The binder covered a surface of the methanol dehydrogenase activator from Bacillota made up of one helix, the acidic loop leading into it, and neighbouring strands and loops. Every gain, loss and neutral effect reported here is a computational estimate, as is every structure.

Target sequence: MEKKIDSHLIYDGKIIKVYKDTVKCENGNEAFREVVRHHGGVGVLAIIDNKILLVKQYRYPNATDTLEIPAGKLELGEDTKLCALRELEEETGYSAKSITQIAKFLPTPGYSDEWLYVYEANDVFKVENPLSCDEDEEIEVVAIDIDKAYQKVVNGEIFDSKTMIAIMHAYINKKNI

Starting binder, a 74-residue minibinder: SQRLSERVRDPAERRRVRAILKVAYKGYRSRAEALFREIRAGGFGGDELARKRRELSRLADNYALHRYNYEELR

Modelled complex:
Amino acid sequence: MEKKIDSHLIYDGKIIKVYKDTVKCENGNEAFREVVRHHGGVGVLAIIDNKILLVKQYRYPNATDTLEIPAGKLELGEDTKLCALRELEEETGYSAKSITQIAKFLPTPGYSDEWLYVYEANDVFKVENPLSCDEDEEIEVVAIDIDKAYQKVVNGEIFDSKTMIAIMHAYINKKNI
Amino acid sequence: SQRLSERVRDPAERRRVRAILKVAYKGYRSRAEALFREIRAGGFGGDELARKRRELSRLADNYALHRYNYEELR
């Protein structure tokens, strides 16, 4: 257990806040901790006709396109289920009769307090008149067979953490049948 | 459990039930959005915040279910 002695806000951003904290370690030594505060995010595993719904999008930090499950950032106080349903509908035009949490994890515990949540959408259906705003994301929806999606994880073509977890979950459940 | 579309087969009844479901799921969405704005504005902690978060989750579940039933009776 480490006790915070001091905390300095270095960057107060729209999405992240960056701190440099001084902590007292259990051995009595002082150390610096670089901390990124982030509200976290949610992803949704939606399967239609044995195909996983993914979105292709560009990720600036790594300057690469990714294949990811539909996902979005949590806002302070936002329910993870509501976020999951909203993001699924906004990005794909689909919703679900219910959703079930299949994962909760820390993507970068070494310097961020961010949690990620993955839900599976049950009884997925196309929304007749989506209520989404005019806020359009330039993303491409791609449906990929579960087995093919798993192979892309194994061969390094899919490398987003929440998406790898979702695909492995789907693959494991398919094999257990 | 039996699908709503199997229990409501008369077209006129379907139209009436669809109208009710539309009001319901829109209501759940509006209540969820209002509660989210309340939580985001802050000033709550402990048990009160926990209760508000559980209610928000319940509203999300009800929105999803009623929207599903609305679309199924199409």
């Amino acid at each position: 257990m480490e006790k915070k002695i001091d905390s300095h806000l270095i960057y107060d951003g729209k999405i992240i806040k960056v701190y440099k904290d001084t902590v007292k370690c259990e051995n009595g030594n002082e150390a610096f901790r670089e901390v990124v505060r982030h509200h976290g995010g949610v992803g949704v595993l939606a399967i239609i006709d044995n195909k996983i719904l993914l979105v292709k999008q560009y990720r600036y930090p790594n300057a690469t396109d990714t294949l990811e499950i539909p996902a979005g950032k949590l806002e302070l106080g936002e329910d993870t289920k509501l976020c999951a349903l909203r993001e699924l509908e906004e990005e794909t035009g689909y919703s679900a009769k219910s959703i079930t949490q299949i994962a909760k994890f820390l993507p970068t515990p070494g310097y961020s307090d961010e949690w990620l949540y993955v839900y599976e959408a049950n009884d997925v259906f196309k929304v007749e008149n989506p209520l989404s705003c005019d806020e359009d994301e330039e993303i491409e929806v791609v449906a990929i067979d579960i087995d093919k999606a798993y192979q892309k994880v194994v061969n390094g073509e899919i490398f987003d953490s929440k998406t790898m977890i979702a695909i492995m979950h789907a693959y494991i459940n398919k094999k257990n049948i | 459990s039996q699908r709503l579309s199997e229990r409501v087969r008369d077209p006129a009844e379907r139209r009436r039930v669809r109208a009710i479901l539309k009001v319901a799921y829109k209501g759940y969405r509006s209540r969820a959005e209002a509660l989210f704005r309340e939580i985001r504005a802050g000033g709550f902690g402990g048990d009160e915040l926990a209760r508000k978060r559980r209610e928000l989750s319940r509203l999300a579940d009800n929105y999803a279910l009623h929207r599903y039933n609305y679309e199924e009776l199409r």

The binder's first helix laid Phe36 on the target loop at Glu75, Gly77 and Glu78. Its second helix ran past the target's Asp79, Lys81, Leu82, Leu85 and Glu89, then reached Lys97, Phe125, Val127 and Glu128. All edits were made in the binder.

## Mutant 1: L56I and R67M

Engineered into the starting design, L56I and R67M greatly loosened predicted binding. On the second helix, Leu56 had rested on the target's Asp79, while Arg67 had formed a salt bridge with Glu89 and lain against Phe125 and Val127. No reliable pose emerged. Methionine cannot form that bridge, but the effects of the two edits could not be separated.

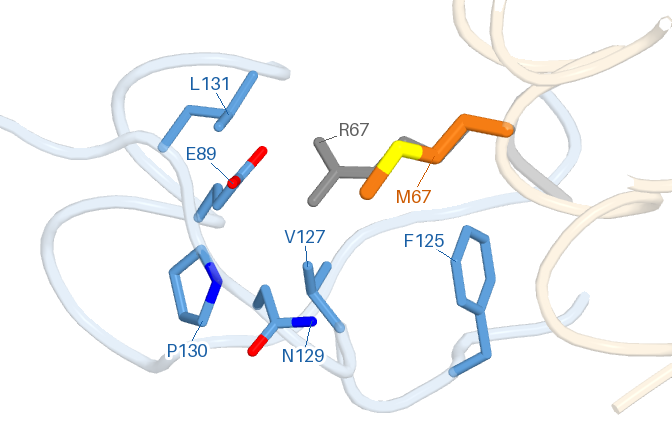
R67M overlaid on the earlier pose near Glu89, Phe125 and Val127, with the old side chain gray, the new one orange and target residues blue. Each close-up shows one of several predicted models, with close polar atoms joined by dashes; the text goes by what most predictions agree on, which may be fewer bonds.

## Mutant 2: A60Y

With A60Y, predicted affinity worsened sharply. Ala60, on the second helix, had touched the target's Leu82, and the mutant could not be placed with confidence. A long, rigid ring was probably too much to fit against the target helix.

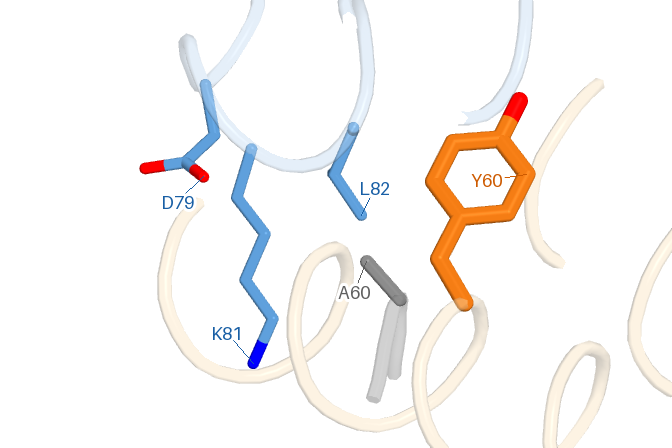
A60Y beside the target's Asp79, Lys81 and Leu82.

## Mutant 3: Y68L

For this binder, Y68L was predicted to hinder binding severely. Tyr68, late in the second helix, had packed against the target's Lys97 and Phe125. The mutant's pose was uncertain, suggesting that leucine could not replace a flat aromatic face between a lysine chain and another ring.

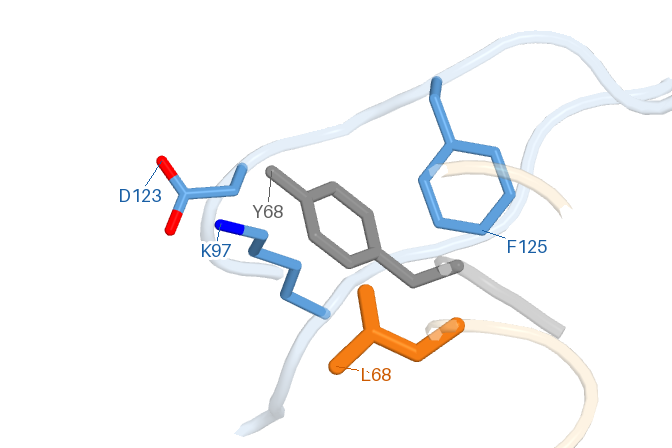
Y68L beside the target's Lys97, Asp123 and Phe125.

## Mutant 4: L56N

With L56N, the computed affinity for the target rose. Asn56 touched the target's Asp79 as leucine had, and a polar amide plausibly made a better neighbour for the carboxylate. Elsewhere, binder Arg40 gained contact with target Leu76, and binder Tyr63 with Leu82 and Leu85. L56N was carried forward.

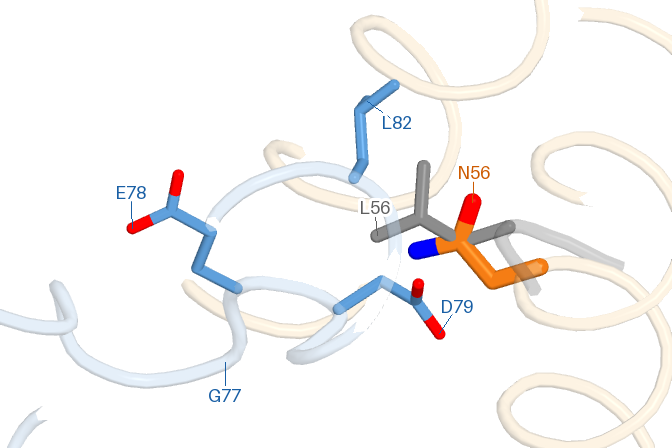
L56N beside the target's Gly77, Glu78, Asp79 and Leu82.

## Mutant 5: Y63W

Y63W, when placed in the best design so far, left predicted binding about where it was. Tryptophan covered the target's Leu82 and Leu85 just as tyrosine had, although binder Arg40 lost touch with Leu76. Either ring apparently suited these leucines, and Tyr63 was retained.

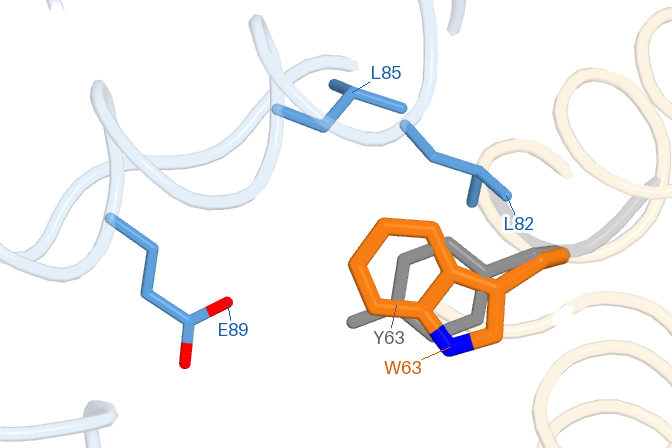
Y63W beside the target's Leu82, Leu85 and Glu89.

## Mutant 6: R67Q

R67Q was predicted to disfavor complex formation strongly. Arg67 had paired with the target's Glu89 and touched Val127, and the neutral, shorter glutamine left no dependable pose. The interface, as it then stood, probably relied on that salt bridge.

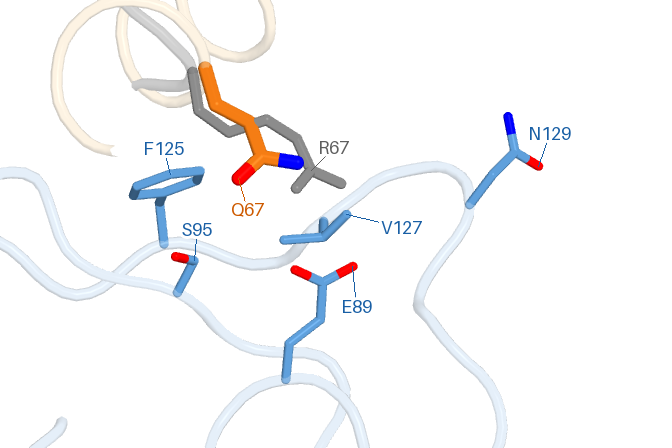
R67Q overlaid on the earlier pose near the target's Glu89, Phe125 and Val127.

## Mutant 7: R53H and Y68D

Introduced together, R53H and Y68D greatly loosened modelled binding. Arg53, on the second helix, had only grazed the target's Asp79, whereas Tyr68 had lain on Lys97 and Phe125. The complex could not be modelled reliably. Loss of the ring would agree with the Y68L result, though R53H may have contributed.

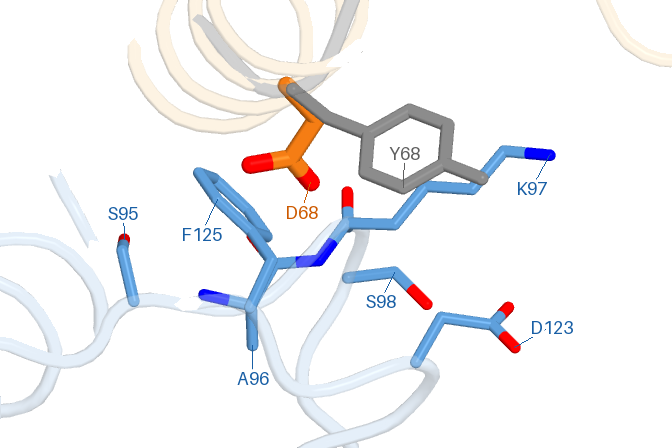
Y68D overlaid on the earlier pose near the target's Lys97, Asp123 and Phe125.

## Mutant 8: F36D

F36D worsened predicted affinity sharply. Phe36 had spread across the target's Glu75, Gly77 and Glu78, and no convincing pose remained without it. Aspartate removed a broad packing surface and brought negative charge to an acidic loop, a change this design apparently could not absorb.

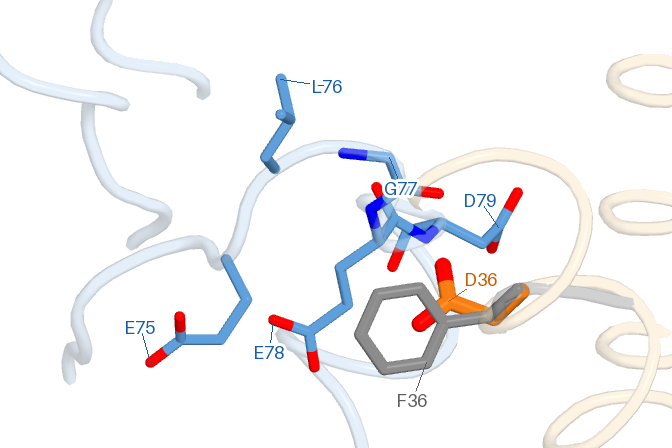
F36D overlaid on the earlier pose near the target's Glu75, Gly77 and Glu78.

## Mutant 9: A64L

For this binder, A64L was expected to hinder binding severely. Ala64, on the second helix, had sat against the target's Leu85. The mutant found no settled position, most likely because leucine needed more room than this close approach allowed.

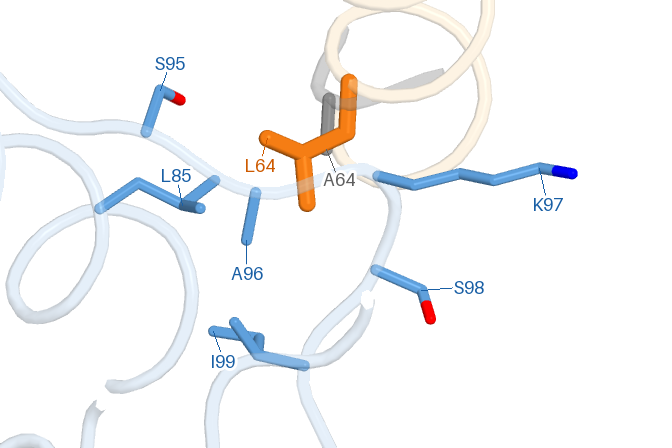
A64L beside the target's Leu85, Ala96 and Lys97.

## Mutant 10: D61Y and E71K

With D61Y and E71K, computed affinity fell steeply. On the second helix, Asp61 had formed a salt bridge with the target's Lys81. Glu71 had touched Phe125 and Val127 and hydrogen-bonded to the backbone of Glu128, despite their like charges. No trustworthy pose was obtained, and the loss of either polar interaction could have been responsible.

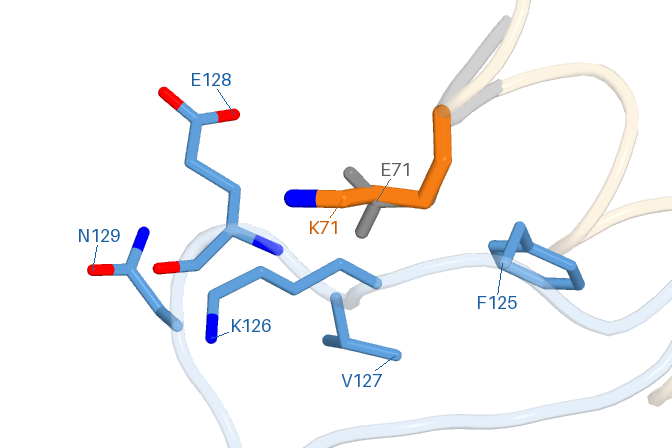
E71K overlaid on the earlier pose near the target's Phe125, Val127 and Glu128.

## Mutant 11: E33Y and R67Q

E33Y and R67Q, when placed in the best design so far, shifted predicted binding favorably. Glu33, on the first helix, had made no stable contact, whereas Tyr33 packed on the target's Leu82 and hydrogen-bonded to Arg86. Gln67 gave up Glu89 and Val127 and rested on Phe125. The salt bridge to target Glu128 passed from binder Arg18 to Arg74, and binder Ala32 gained contact with Leu82 as Tyr63 lost it.

R67Q alone had fared very poorly in the same background, so Tyr33 accounted for the recovery, probably by supplying another anchor. Whether Gln67 added anything was unresolved. Both edits were carried forward.

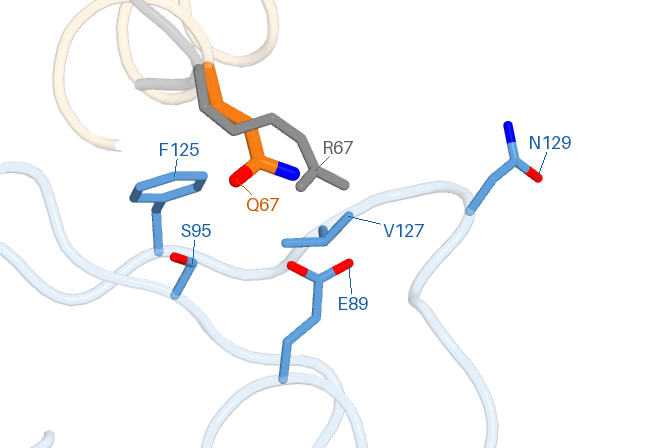
R67Q beside the target's Glu89, Phe125 and Val127.

## Mutant 12: F36D and E71K

F36D and E71K together were predicted to disfavor the complex strongly. They removed the ring on the target's Glu75, Gly77 and Glu78, along with the carboxylate bonded to the Glu128 backbone, and the pose became uncertain. Lysine cannot accept a hydrogen bond through its side chain, but neither edit's share could be determined.

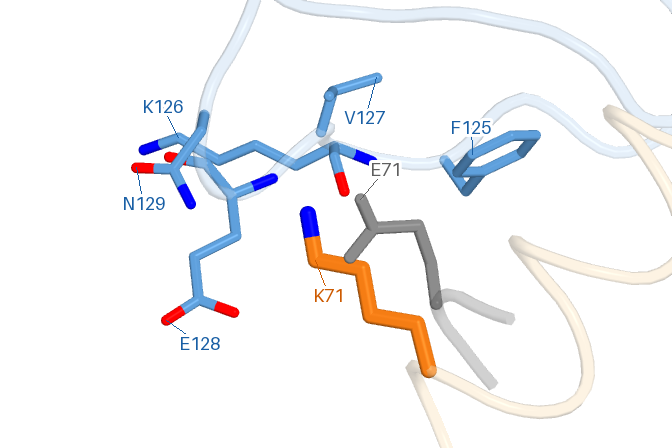
E71K overlaid on the earlier pose near the target's Phe125, Val127 and Glu128.

## Mutant 13: R29Y and R40F

Engineered into the best design so far, R29Y and R40F greatly loosened predicted binding. These first-helix arginines had touched the target's Leu131 and Leu76, respectively, and the mutant could not be positioned reliably. Those contacts alone did not explain the result, though losing positive charge near an acidic surface may have mattered.

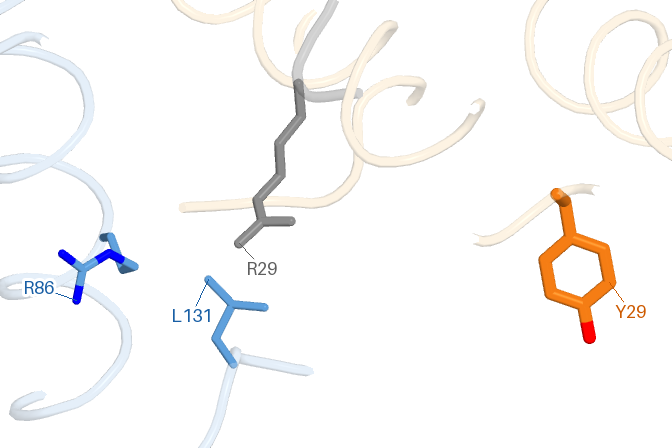
R29Y overlaid on the earlier pose near the target's Arg86 and Leu131.

## Mutant 14: A60I

A60I improved predicted affinity. Alanine had reached only the target's Leu82, while isoleucine also packed against Asp79 and Lys81. Binder Phe36 gained contact with Leu82, although binder Ala32 lost it and Arg29 left Leu131. A compact, branched side chain seemed to fill a space that tyrosine had overfilled. A60I was carried forward.

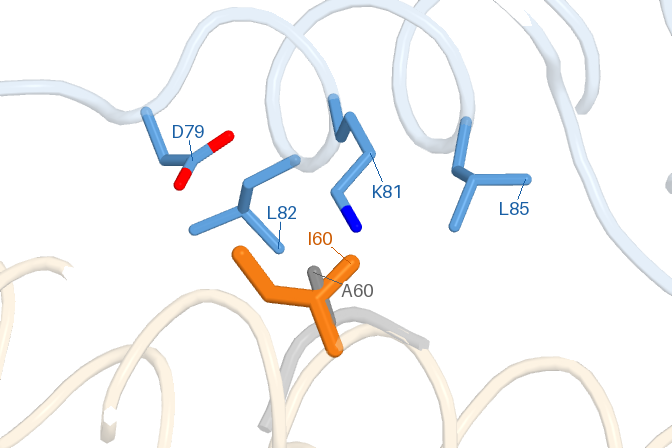
A60I beside the target's Asp79, Lys81, Leu82 and Leu85.

## Mutant 15: N56L

For this binder, N56L was predicted to hinder binding. Asn56 now only brushed the target's Asp79; the restored leucine pressed against it, and binder Phe36 lost contact with Glu75. As in mutant 4, a polar residue appeared to suit the carboxylate better than a hydrophobic one. Asn56 was retained.

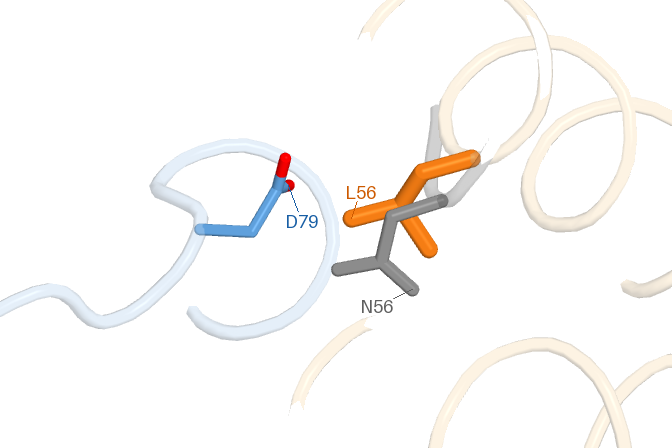
N56L beside the target's Asp79.

## Mutant 16: F36D

With F36D, computed affinity stayed about where it was. Asp36 gave up the ring's packing on the target loop and sat near the like charge of Glu78, but it hydrogen-bonded to the Asp79 backbone and still touched Leu82. Binder Arg40 traded packing on Leu76 for a hydrogen bond to its backbone and contacts with Glu75 and Gly77, while Ile60 lost Asp79.

The edits adopted since mutant 8 probably made the interface less dependent on Phe36. With no gain, F36D was not kept.

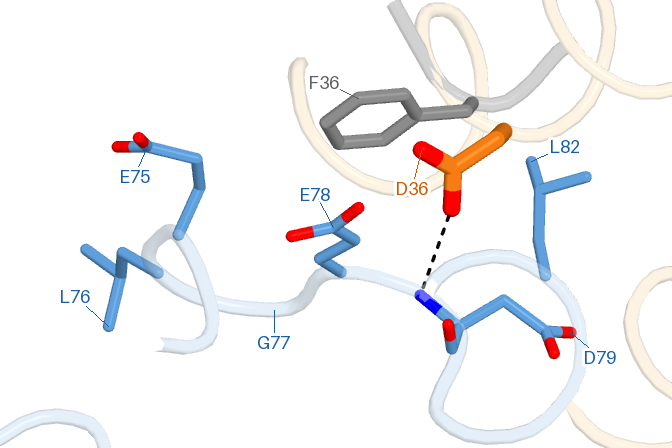
F36D beside the target's Glu78, Asp79 and Leu82.

## Mutant 17: F36D and Y63W

F36D and Y63W, when placed in the best design so far, left predicted binding essentially unchanged. Asp36 behaved as in mutant 16, and Trp63 lay on the target's Leu85 as tyrosine had. Binder Arg40 again bonded to the Leu76 backbone, now touching Gly77 and Glu78, and Ile60 again lost Asp79. Neither edit was kept.

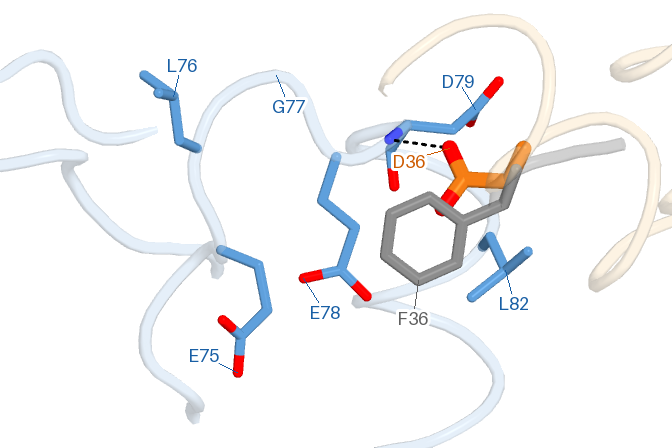
F36D beside the target's Gly77, Glu78, Asp79 and Leu82.

## Mutant 18: R74K

R74K likely left modelled complex formation unaffected. Arg74, at the binder's C-terminus, had packed on the target's Glu128 and formed a salt bridge with it, whereas lysine made only glancing contact. This peripheral pairing apparently contributed little, and Arg74 was retained.

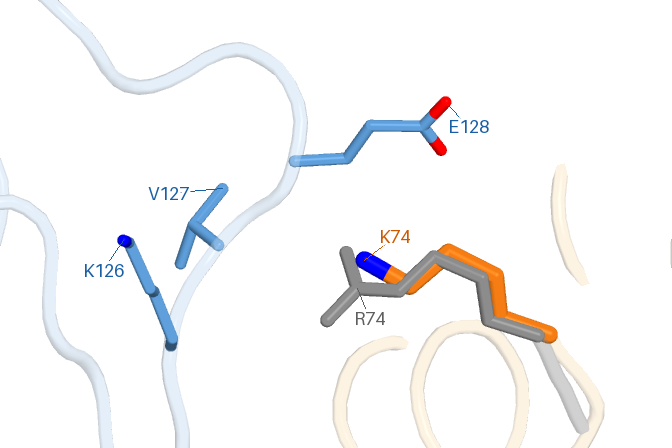
R74K beside the target's Lys126, Val127 and Glu128.

## Overall best design

The best design was mutant 14, carrying E33Y, L56N, A60I and R67Q. It was predicted to bind far better than the starting design, and its interface was modelled with confidence.

Final sequence: SQRLSERVRDPAERRRVRAILKVAYKGYRSRAYALFREIRAGGFGGDELARKRRENSRLIDNYALHQYNYEELR

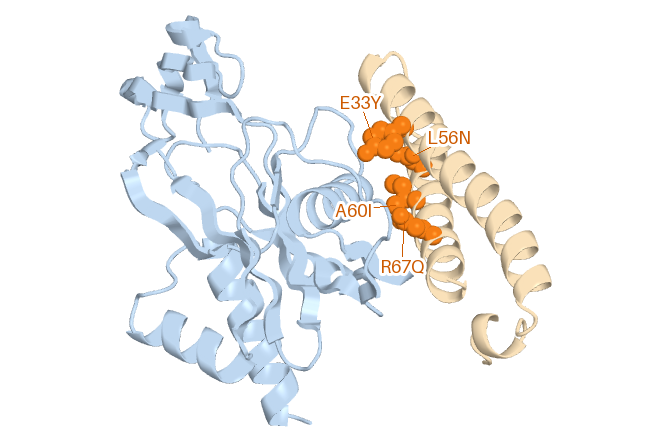
The final complex, with the target pale blue, the binder pale orange and the side chains that differ from the start as orange spheres.

## What the target wants from a binder

The predictions favored hydrophobic packing around the target's Leu82 and Leu85, with side chains matched to the available space. On the binder, that meant tyrosine at 33, isoleucine at 60, alanine at 64, and tyrosine or tryptophan at 63. They also favored the ring of Tyr68 against the target's Lys97 and Phe125, and polar asparagine at 56 beside Asp79.

Phenylalanine at binder position 36 was the safer cover for the acidic loop, since aspartate was tolerated only in the most improved background. Likewise, Arg67 could be given up only with Tyr33 present. Binder Asp61, paired with target Lys81, and Glu71, bonded to the Glu128 backbone, appeared worth keeping, as did Arg29 and Arg40, although none was edited alone. Position 74 accepted either arginine or lysine.

The predictions argued against tyrosine at 60, leucine at 56, 64 or 68, and removing an anchor before the rest of the interface could compensate.